Biochemist: The target is a thioesterase domain-containing protein from Burkholderiaceae: MSEFIEFPVRSPFIDALGMRLVRAEDGVSEVVLTLEPQHLNAWGVAHGGLTMSMLDVALSMAARSAANQSGVVTVEMNTSFMQPGRGELRAHARVMHQSSTMAFCEGEIRDASGAFVAKAIGTFKHVRKLAVGRAIVEQQEQ

The starting nanobody, numbered sequentially along the chain, is: DVQLQASGGGSVQAGGSLRLSCVASQNMDLYPSVGWYRQVPGSQRERVALIIGGKINYAGSVEGRFTISRDNAKNSIYLQMNNLKPEDSAVYYCRANDWDSYWGQGTQVTVSS

Predicted complex (target, then binder):
């Protein structure tokens, strides 16, 4: 049996990076990524942008799960990179606090040995529709 | 690890009320998500009422009838259950969640018609 579940929304970016969702419920989430050559920086370890992307997805999924899967957009995220990422990376995230429209989240990435690769705090806004220029758009749910 | 102890279950007639209590071995403020779940034998646990990051969420089937509350001075959360129905019969579990989930042992609620 696969430990992975389908993401609640379709994102070509998530698909292209190969992220897998383990859980997203009740204000917590877990996301896994096994590093491939396209994920690496010039040092041969996880690119900082890749790890930030994992954290953004994990924190976003936690925020959605705390608000009946309401869509979210990232307002800000602060990331600390502690150790090089290698192999299988696992992100865990949780909602620390929320108001009617905002969710405040934290998360971390560890590798298979349990080494502390990175952590983030972030703020997310709940939206049903998003203004893009003068247009209003909706998320592609799945 | 936090230990949770649920109590307050019992048998009541339909339309009755019960109040569940869950006492934690340490400060409930340490856990961003706390709440109540229930389970009927042979079914998955279902969420009933949660406090996630300070915001309260109820299952649609209990909204308007159940009220969750927290008393941090007593390291406790409560579930006031009014206008109980036979379909509310279940074992009720409290949960505290940070990076991991911690569950109470459960307390039985039985509602007869």
């Amino acid at each position: 049996m696969s430990e992975f579940i389908e993401f609640p929304v379709r994102s070509p970016f998530i698909d292209a990076l190969g992220m897998r969702l383990v859980r997203a419920e009740d204000g917590v989430s877990e996301v896994v990524l096994t590093l491939e050559p396209q994920h690496l920086n010039a040092w041969g370890v996880a690119h900082g942008g890749l790890t930030m992307s994992m954290l953004d997805v994990a924190l976003s999924m936690a925020a959605r799960s705390a608000a009946n899967q309401s869509g979210v957009v990232t307002v800000e995220m602060n990331t600390s990179f502690m150790q090089p990422g290698r192999g299988e990376l696992r992100a865990h995230a949780r909602v620390m606090h929320q108001s009617s429209t905002m969710a405040f989240c934290e998360g971390e990435i560890r590798d298979a040995s349990g080494a502390f690769v990175a952590k983030a705090i972030g703020t997310f806004k709940h939206v049903r529709k998003l203004a893009v220029g003068r247009a209003i758009v909706e998320q592609q749910e799945q | 690890d936090v230990q949770l102890q649920a109590s307050g279950g019992g048998s009541v007639q339909a339309g009755g009320s019960l109040r569940l209590s869950c006492v934690a071995s340490q400060n409930m403020d340490l856990y961003p998500s706390v709440g109540w779940y229930r389970q009927v034998p042979g079914s998955q646990r279902e969420r009933v009422a949660l406090i996630i990051g300070g915001k309260i969420n109820y299952a649609g089937s209990v909204e308007g009838r159940f009220t969750i509350s927290r008393d941090n001075a007593k390291n406790s959360i409560y579930l006031q259950m009014n206008n109980l129905k036979p379909e509310d019969s279940a074992v009720y579990y409290c949960r505290a969640n940070d990076w991991d989930s911690y569950w109470g042992q459960g307390t039985q609620v039985t509602v007869s018609s």

Structural biologist: Every structure and outcome here is a computed prediction, with nothing measured in a lab.

Biochemist: What does changing the binder's asparagine 57 to tyrosine do?

Structural biologist: Computed binding goes up. In CDR2, Asn57 only grazes the target's helical Ala66. The larger tyrosine packs against target Ala66 and Ala67 and hydrogen-bonds to the Ala66 backbone and to Gln98, so its reach probably helps. This becomes the working design.

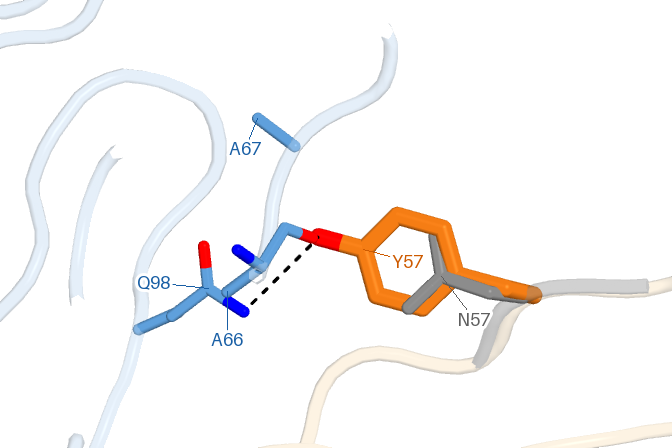
Asparagine 57 to tyrosine beside target Ala66, Ala67 and Gln98, with the old side chain gray, the new one orange and target residues blue. The close-ups each come from a single predicted structure, whose polar contacts are dashed; the description keeps to bonds found in a majority of the models.

Biochemist: And isoleucine 52 to valine, with tyrosine 57 back to asparagine?

Structural biologist: That mutant ranks far worse, with no reliable docking. CDR2's Ile52 normally rests against target Asp26, Ala66 and Val95, and its backbone bonds to Gln98. The starting design docks with Asn57, which casts suspicion on the shorter valine, though it isn't tested alone.

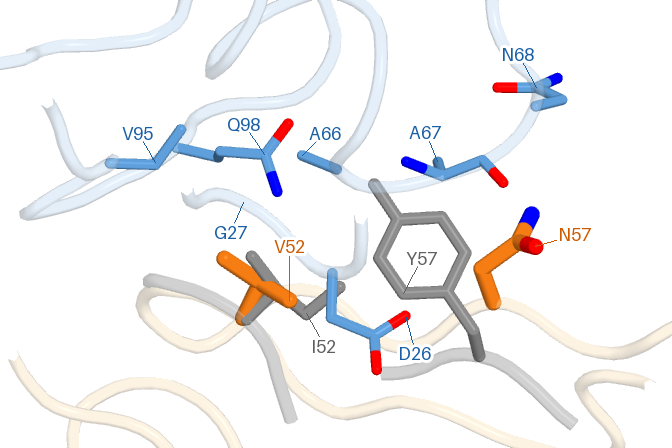
Isoleucine 52 to valine and tyrosine 57 to asparagine near target Asp26, Ala66, Val95 and Gln98.

Biochemist: What about leucine 50 to threonine and isoleucine 52 to arginine?

Structural biologist: They are expected to hurt badly, and the binder's placement becomes uncertain. Both original CDR2 side chains pack against the target's Asp26. Arginine might seem a good partner for that acid, but polar replacements may sacrifice a close hydrophobic fit.

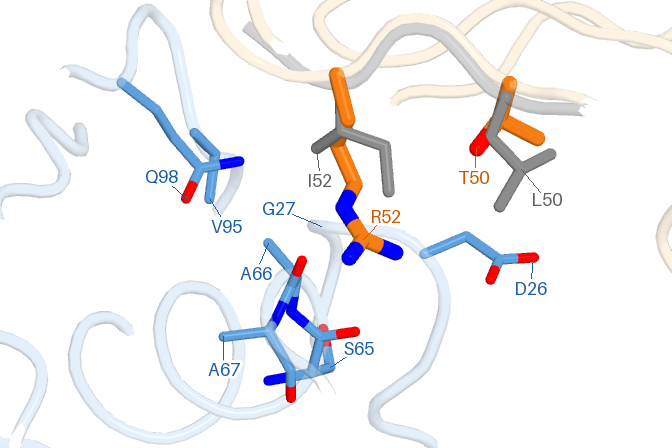
Leucine 50 to threonine and isoleucine 52 to arginine, laid onto the earlier pose near target Asp26, Ala66 and Val95.

Biochemist: How do lysine 55 to histidine and tyrosine 57 to methionine fare?

Structural biologist: The mutant is predicted to bind more weakly. Histidine leans on target Gln98 as lysine does, but methionine merely brushes target Ala66, Ala67 and Asn68. Losing tyrosine's hydrogen bonds is a plausible cause, although contacts shift elsewhere too.

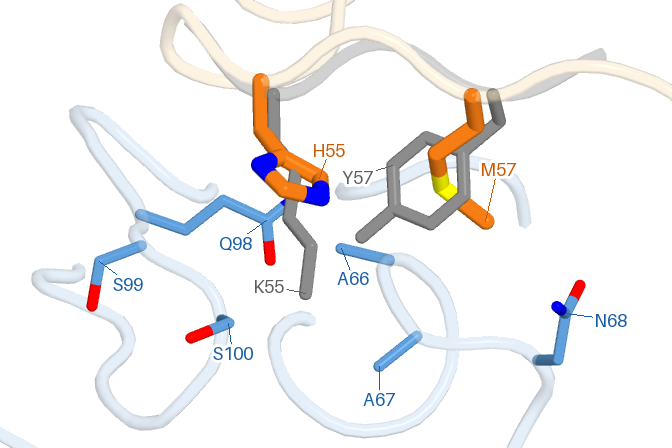
Lysine 55 to histidine and tyrosine 57 to methionine near target Ala66, Ala67, Asn68 and Gln98.

Biochemist: Suppose we change glycine 54 to asparagine and aspartate 100 to proline.

Structural biologist: Predicted binding improves, and both edits enter the working design. Where glycine has no lasting contact, Asn54 in CDR2 packs on target His97 and bonds to the Gln98 backbone. In CDR3, proline gives up aspartate's glancing contact with target Arg23, while nearby Asn97 gains hydrogen bonds to Arg23 and the Glu25 backbone. The binder's Ser33 gains one too, but Gly53 and Tyr57 lose some. This pair alone can't tell us which edit matters.

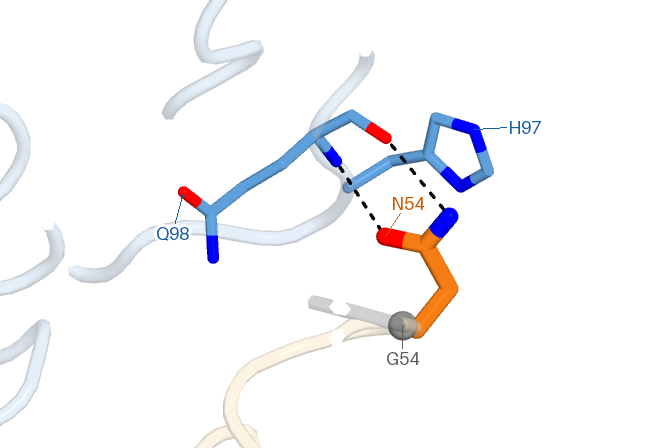
Glycine 54 to asparagine beside target His97 and Gln98.

Biochemist: Then lysine 55 to threonine, with aspartate 98 to glutamate?

Structural biologist: Computed binding drops sharply, and the contacts don't explain it. Threonine still touches target Gln98. The CDR3 glutamate keeps aspartate's salt bridge to target Arg94 and its backbone bond to Arg23. We keep the working design.

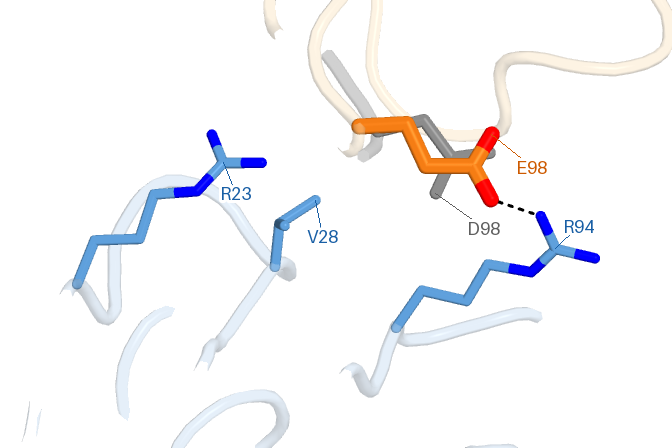
Aspartate 98 to glutamate near target Arg23, Val28 and Arg94.

Biochemist: What happens with tryptophan 99 to arginine?

Structural biologist: It ranks worse. This CDR3 tryptophan lies across the target's strand residues His92, Ala93, Arg94 and Glu108. Arginine keeps the His92 packing and forms a salt bridge with Glu108, but sits near the target's like-charged Arg110. A broad ring seems to suit this surface better than a charge pair.

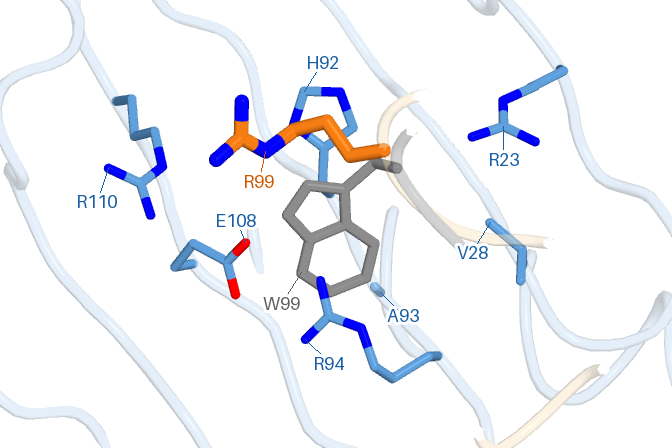
Tryptophan 99 to arginine near target His92, Ala93, Arg94, Glu108 and Arg110.

Biochemist: And isoleucine 52 to methionine, plus asparagine 54 to alanine?

Structural biologist: That is predicted to bind much worse. Methionine keeps the contacts with target Ala66 and Gln98 but loses Asp26 and Val95, and alanine makes no steady contact. The binder's Asn97 also loses its bonds to target Arg23 and Glu25. Isoleucine's branched shape may matter as much as its hydrophobicity.

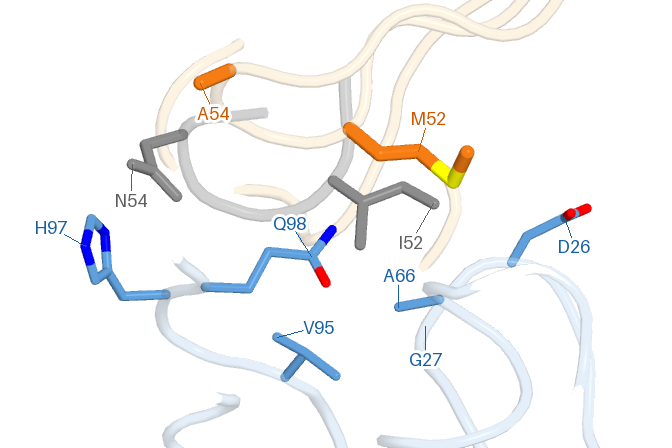
Isoleucine 52 to methionine and asparagine 54 to alanine near target Asp26, Ala66, Val95, His97 and Gln98.

Biochemist: How about asparagine 54 to arginine and lysine 55 to proline?

Structural biologist: The pair ranks far worse. Arginine stays against target His97 but lacks the bond to the Gln98 backbone, while proline touches target Gln98 and Ser99. Those modest changes hardly account for the drop; proline's rigid backbone may strain CDR2.

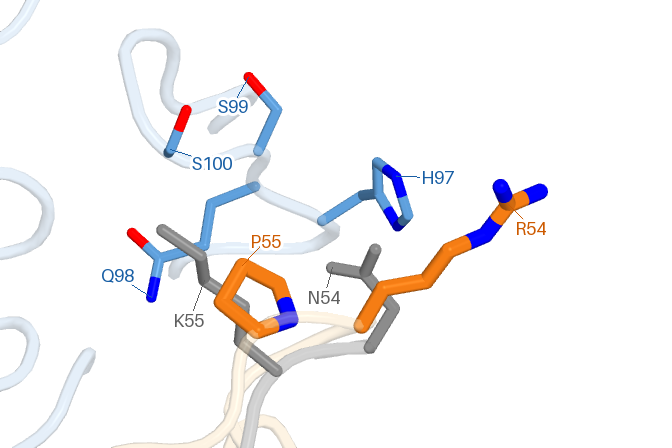
Asparagine 54 to arginine and lysine 55 to proline near target His97, Gln98 and Ser99.

Biochemist: In CDR1, what do leucine 30 to proline and serine 33 to arginine do?

Structural biologist: Computed binding falls steeply, leaving no trustworthy pose. Leu30 only skims target Arg94, while Ser33 hydrogen-bonds to the backbone of target Asp26. Arginine could be too bulky there, or proline could distort the loop.

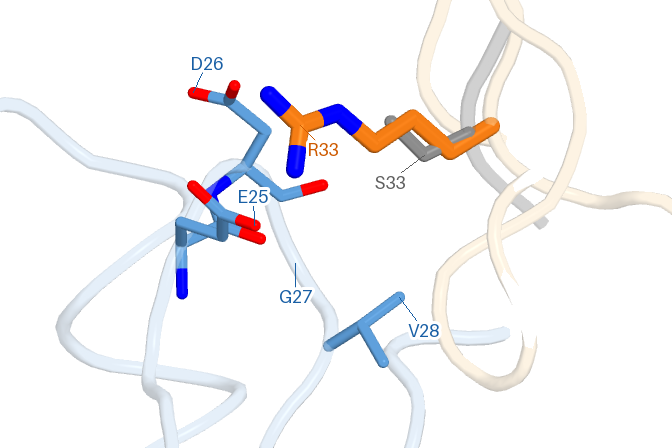
Serine 33 to arginine, laid onto the earlier pose near target Glu25, Asp26, Gly27 and Val28.

Biochemist: And leucine 50 to asparagine with glycine 53 to tyrosine?

Structural biologist: They are expected to hurt greatly, and the prediction settles on no clear arrangement. The edits replace the leucine packed against target Asp26 and put a large ring where glycine just reaches target Met96. Lost packing or crowding could be responsible.

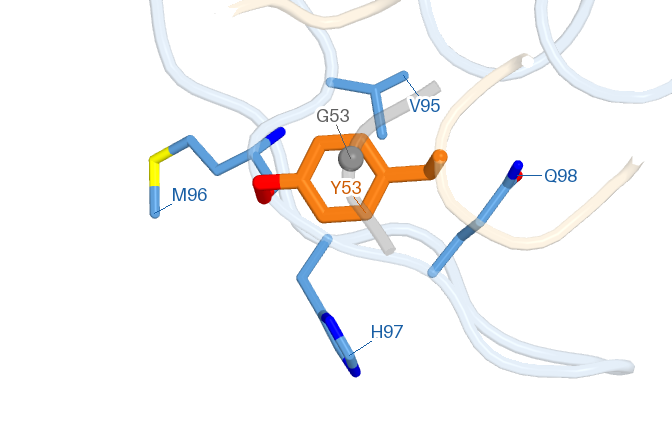
Glycine 53 to tyrosine near target Val95, Met96, His97 and Gln98.

Biochemist: What if asparagine 54 goes back to glycine by itself?

Structural biologist: Predicted binding is about unchanged. Asparagine's contacts with target His97 and Gln98 vanish, but the binder's Gly53 recovers a backbone bond to Gln98, perhaps compensating. This suggests the earlier gain owes more to Pro100, possibly through stiffening CDR3. The working design keeps Asn54.

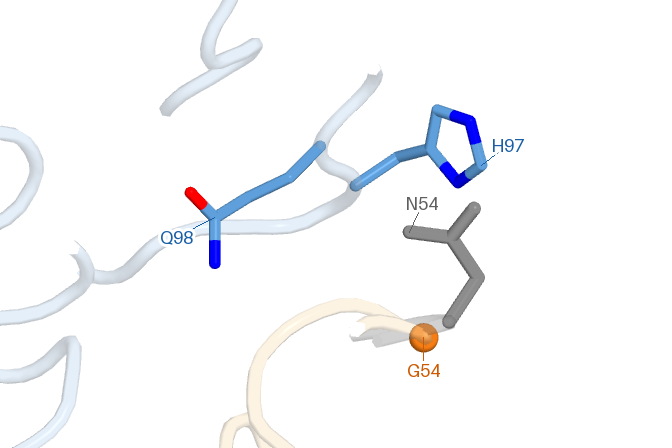
Asparagine 54 to glycine beside target His97 and Gln98.

Biochemist: How do proline 32 to alanine and glycine 53 to alanine come out?

Structural biologist: The mutant is predicted to bind more tightly and becomes the working design. Ala32 in CDR1 packs on target Arg94 as proline does. Ala53 turns a faint touch into packing against target Val95 and Met96, while Ile52 lets go of Val95. A methyl group may fill a small gap, though the two edits aren't separated.

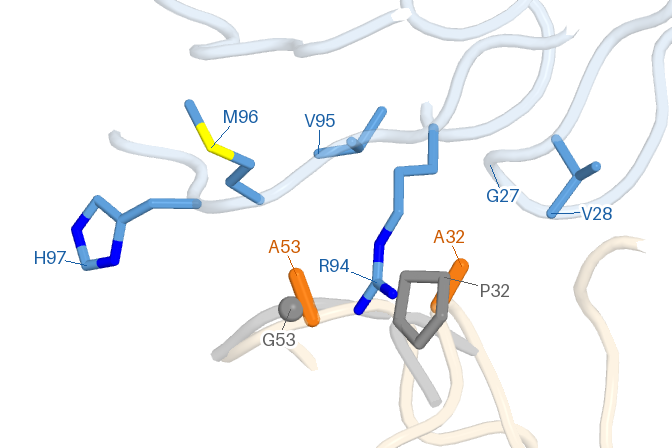
Proline 32 to alanine and glycine 53 to alanine near target Arg94, Val95 and Met96.

Biochemist: What about asparagine 97 to leucine and tryptophan 99 to isoleucine?

Structural biologist: Computed binding goes far down. Leucine packs on target Asp26 and Val28 but cannot make asparagine's hydrogen bonds to Arg23 and Glu25. Isoleucine loses tryptophan's whole patch and scarcely reaches target Arg23. The salt bridge from binder Arg95 to target Asp26 goes too. Hydrophobicity alone seems insufficient here.

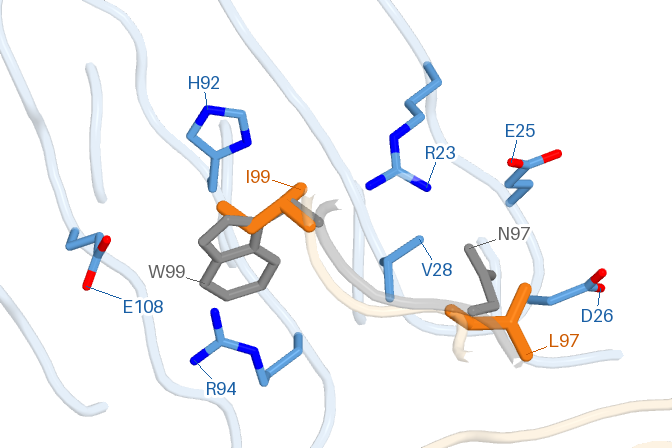
Asparagine 97 to leucine and tryptophan 99 to isoleucine near target Arg23, Glu25, Val28, His92 and Arg94.

Biochemist: And isoleucine 52 to tyrosine with asparagine 97 to glutamate?

Structural biologist: That ranks much worse, without a dependable docking. Tyrosine may overfill isoleucine's place between target Asp26 and Ala66. Glutamate would bring negative charge near target Glu25 and Asp26, and cannot donate a hydrogen bond as asparagine does.

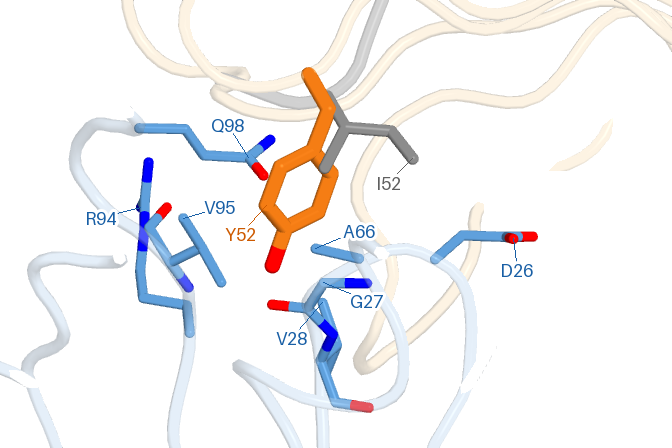
Isoleucine 52 to tyrosine, laid onto the earlier pose near target Asp26, Ala66, Val95 and Gln98.

Biochemist: Which design is best overall?

Structural biologist: The one carrying Ala32, Ala53, Asn54, Tyr57 and Pro100. It has a confidently modelled interface and is predicted to bind far better than the start: DVQLQASGGGSVQAGGSLRLSCVASQNMDLYASVGWYRQVPGSQRERVALIIANKIYYAGSVEGRFTISRDNAKNSIYLQMNNLKPEDSAVYYCRANDWPSYWGQGTQVTVSS

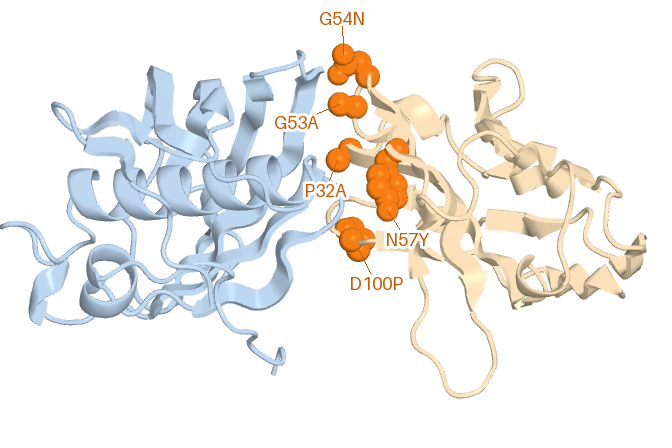
The final complex, with the target pale blue, the binder pale orange and side chains that differ from the start as orange spheres.

Biochemist: So what does this target want from a binder?

Structural biologist: The predictions favor surrounding the target's loop residue Asp26. The binder does so with salt bridges from framework Arg47 and CDR3 Arg95, hydrogen bonds from Tyr37 and Ser33, and packing from Leu50 and Ile52. Every mutant replacing either of those last two ranks far worse, though each carries a second edit.

Along the target's strand from His92 to Gln98, they favor a broad aromatic at binder position 99, aspartate at 98 facing target Arg94, and small side chains at 32 and 53. Binder Asn97 supplies hydrogen bonds to target Arg23 and Glu25, and Lys55 rests on target Gln98. Position 54 accepts asparagine or glycine. Tyr57 is expected to help when introduced, and Pro100 probably does too, yet neither holds a steady contact in the final model.

They disfavor trading tryptophan's packing for a charge pair and, judging from paired edits, putting bulk at binder positions 33, 52 or 53, or replacing Lys55 or Asn97.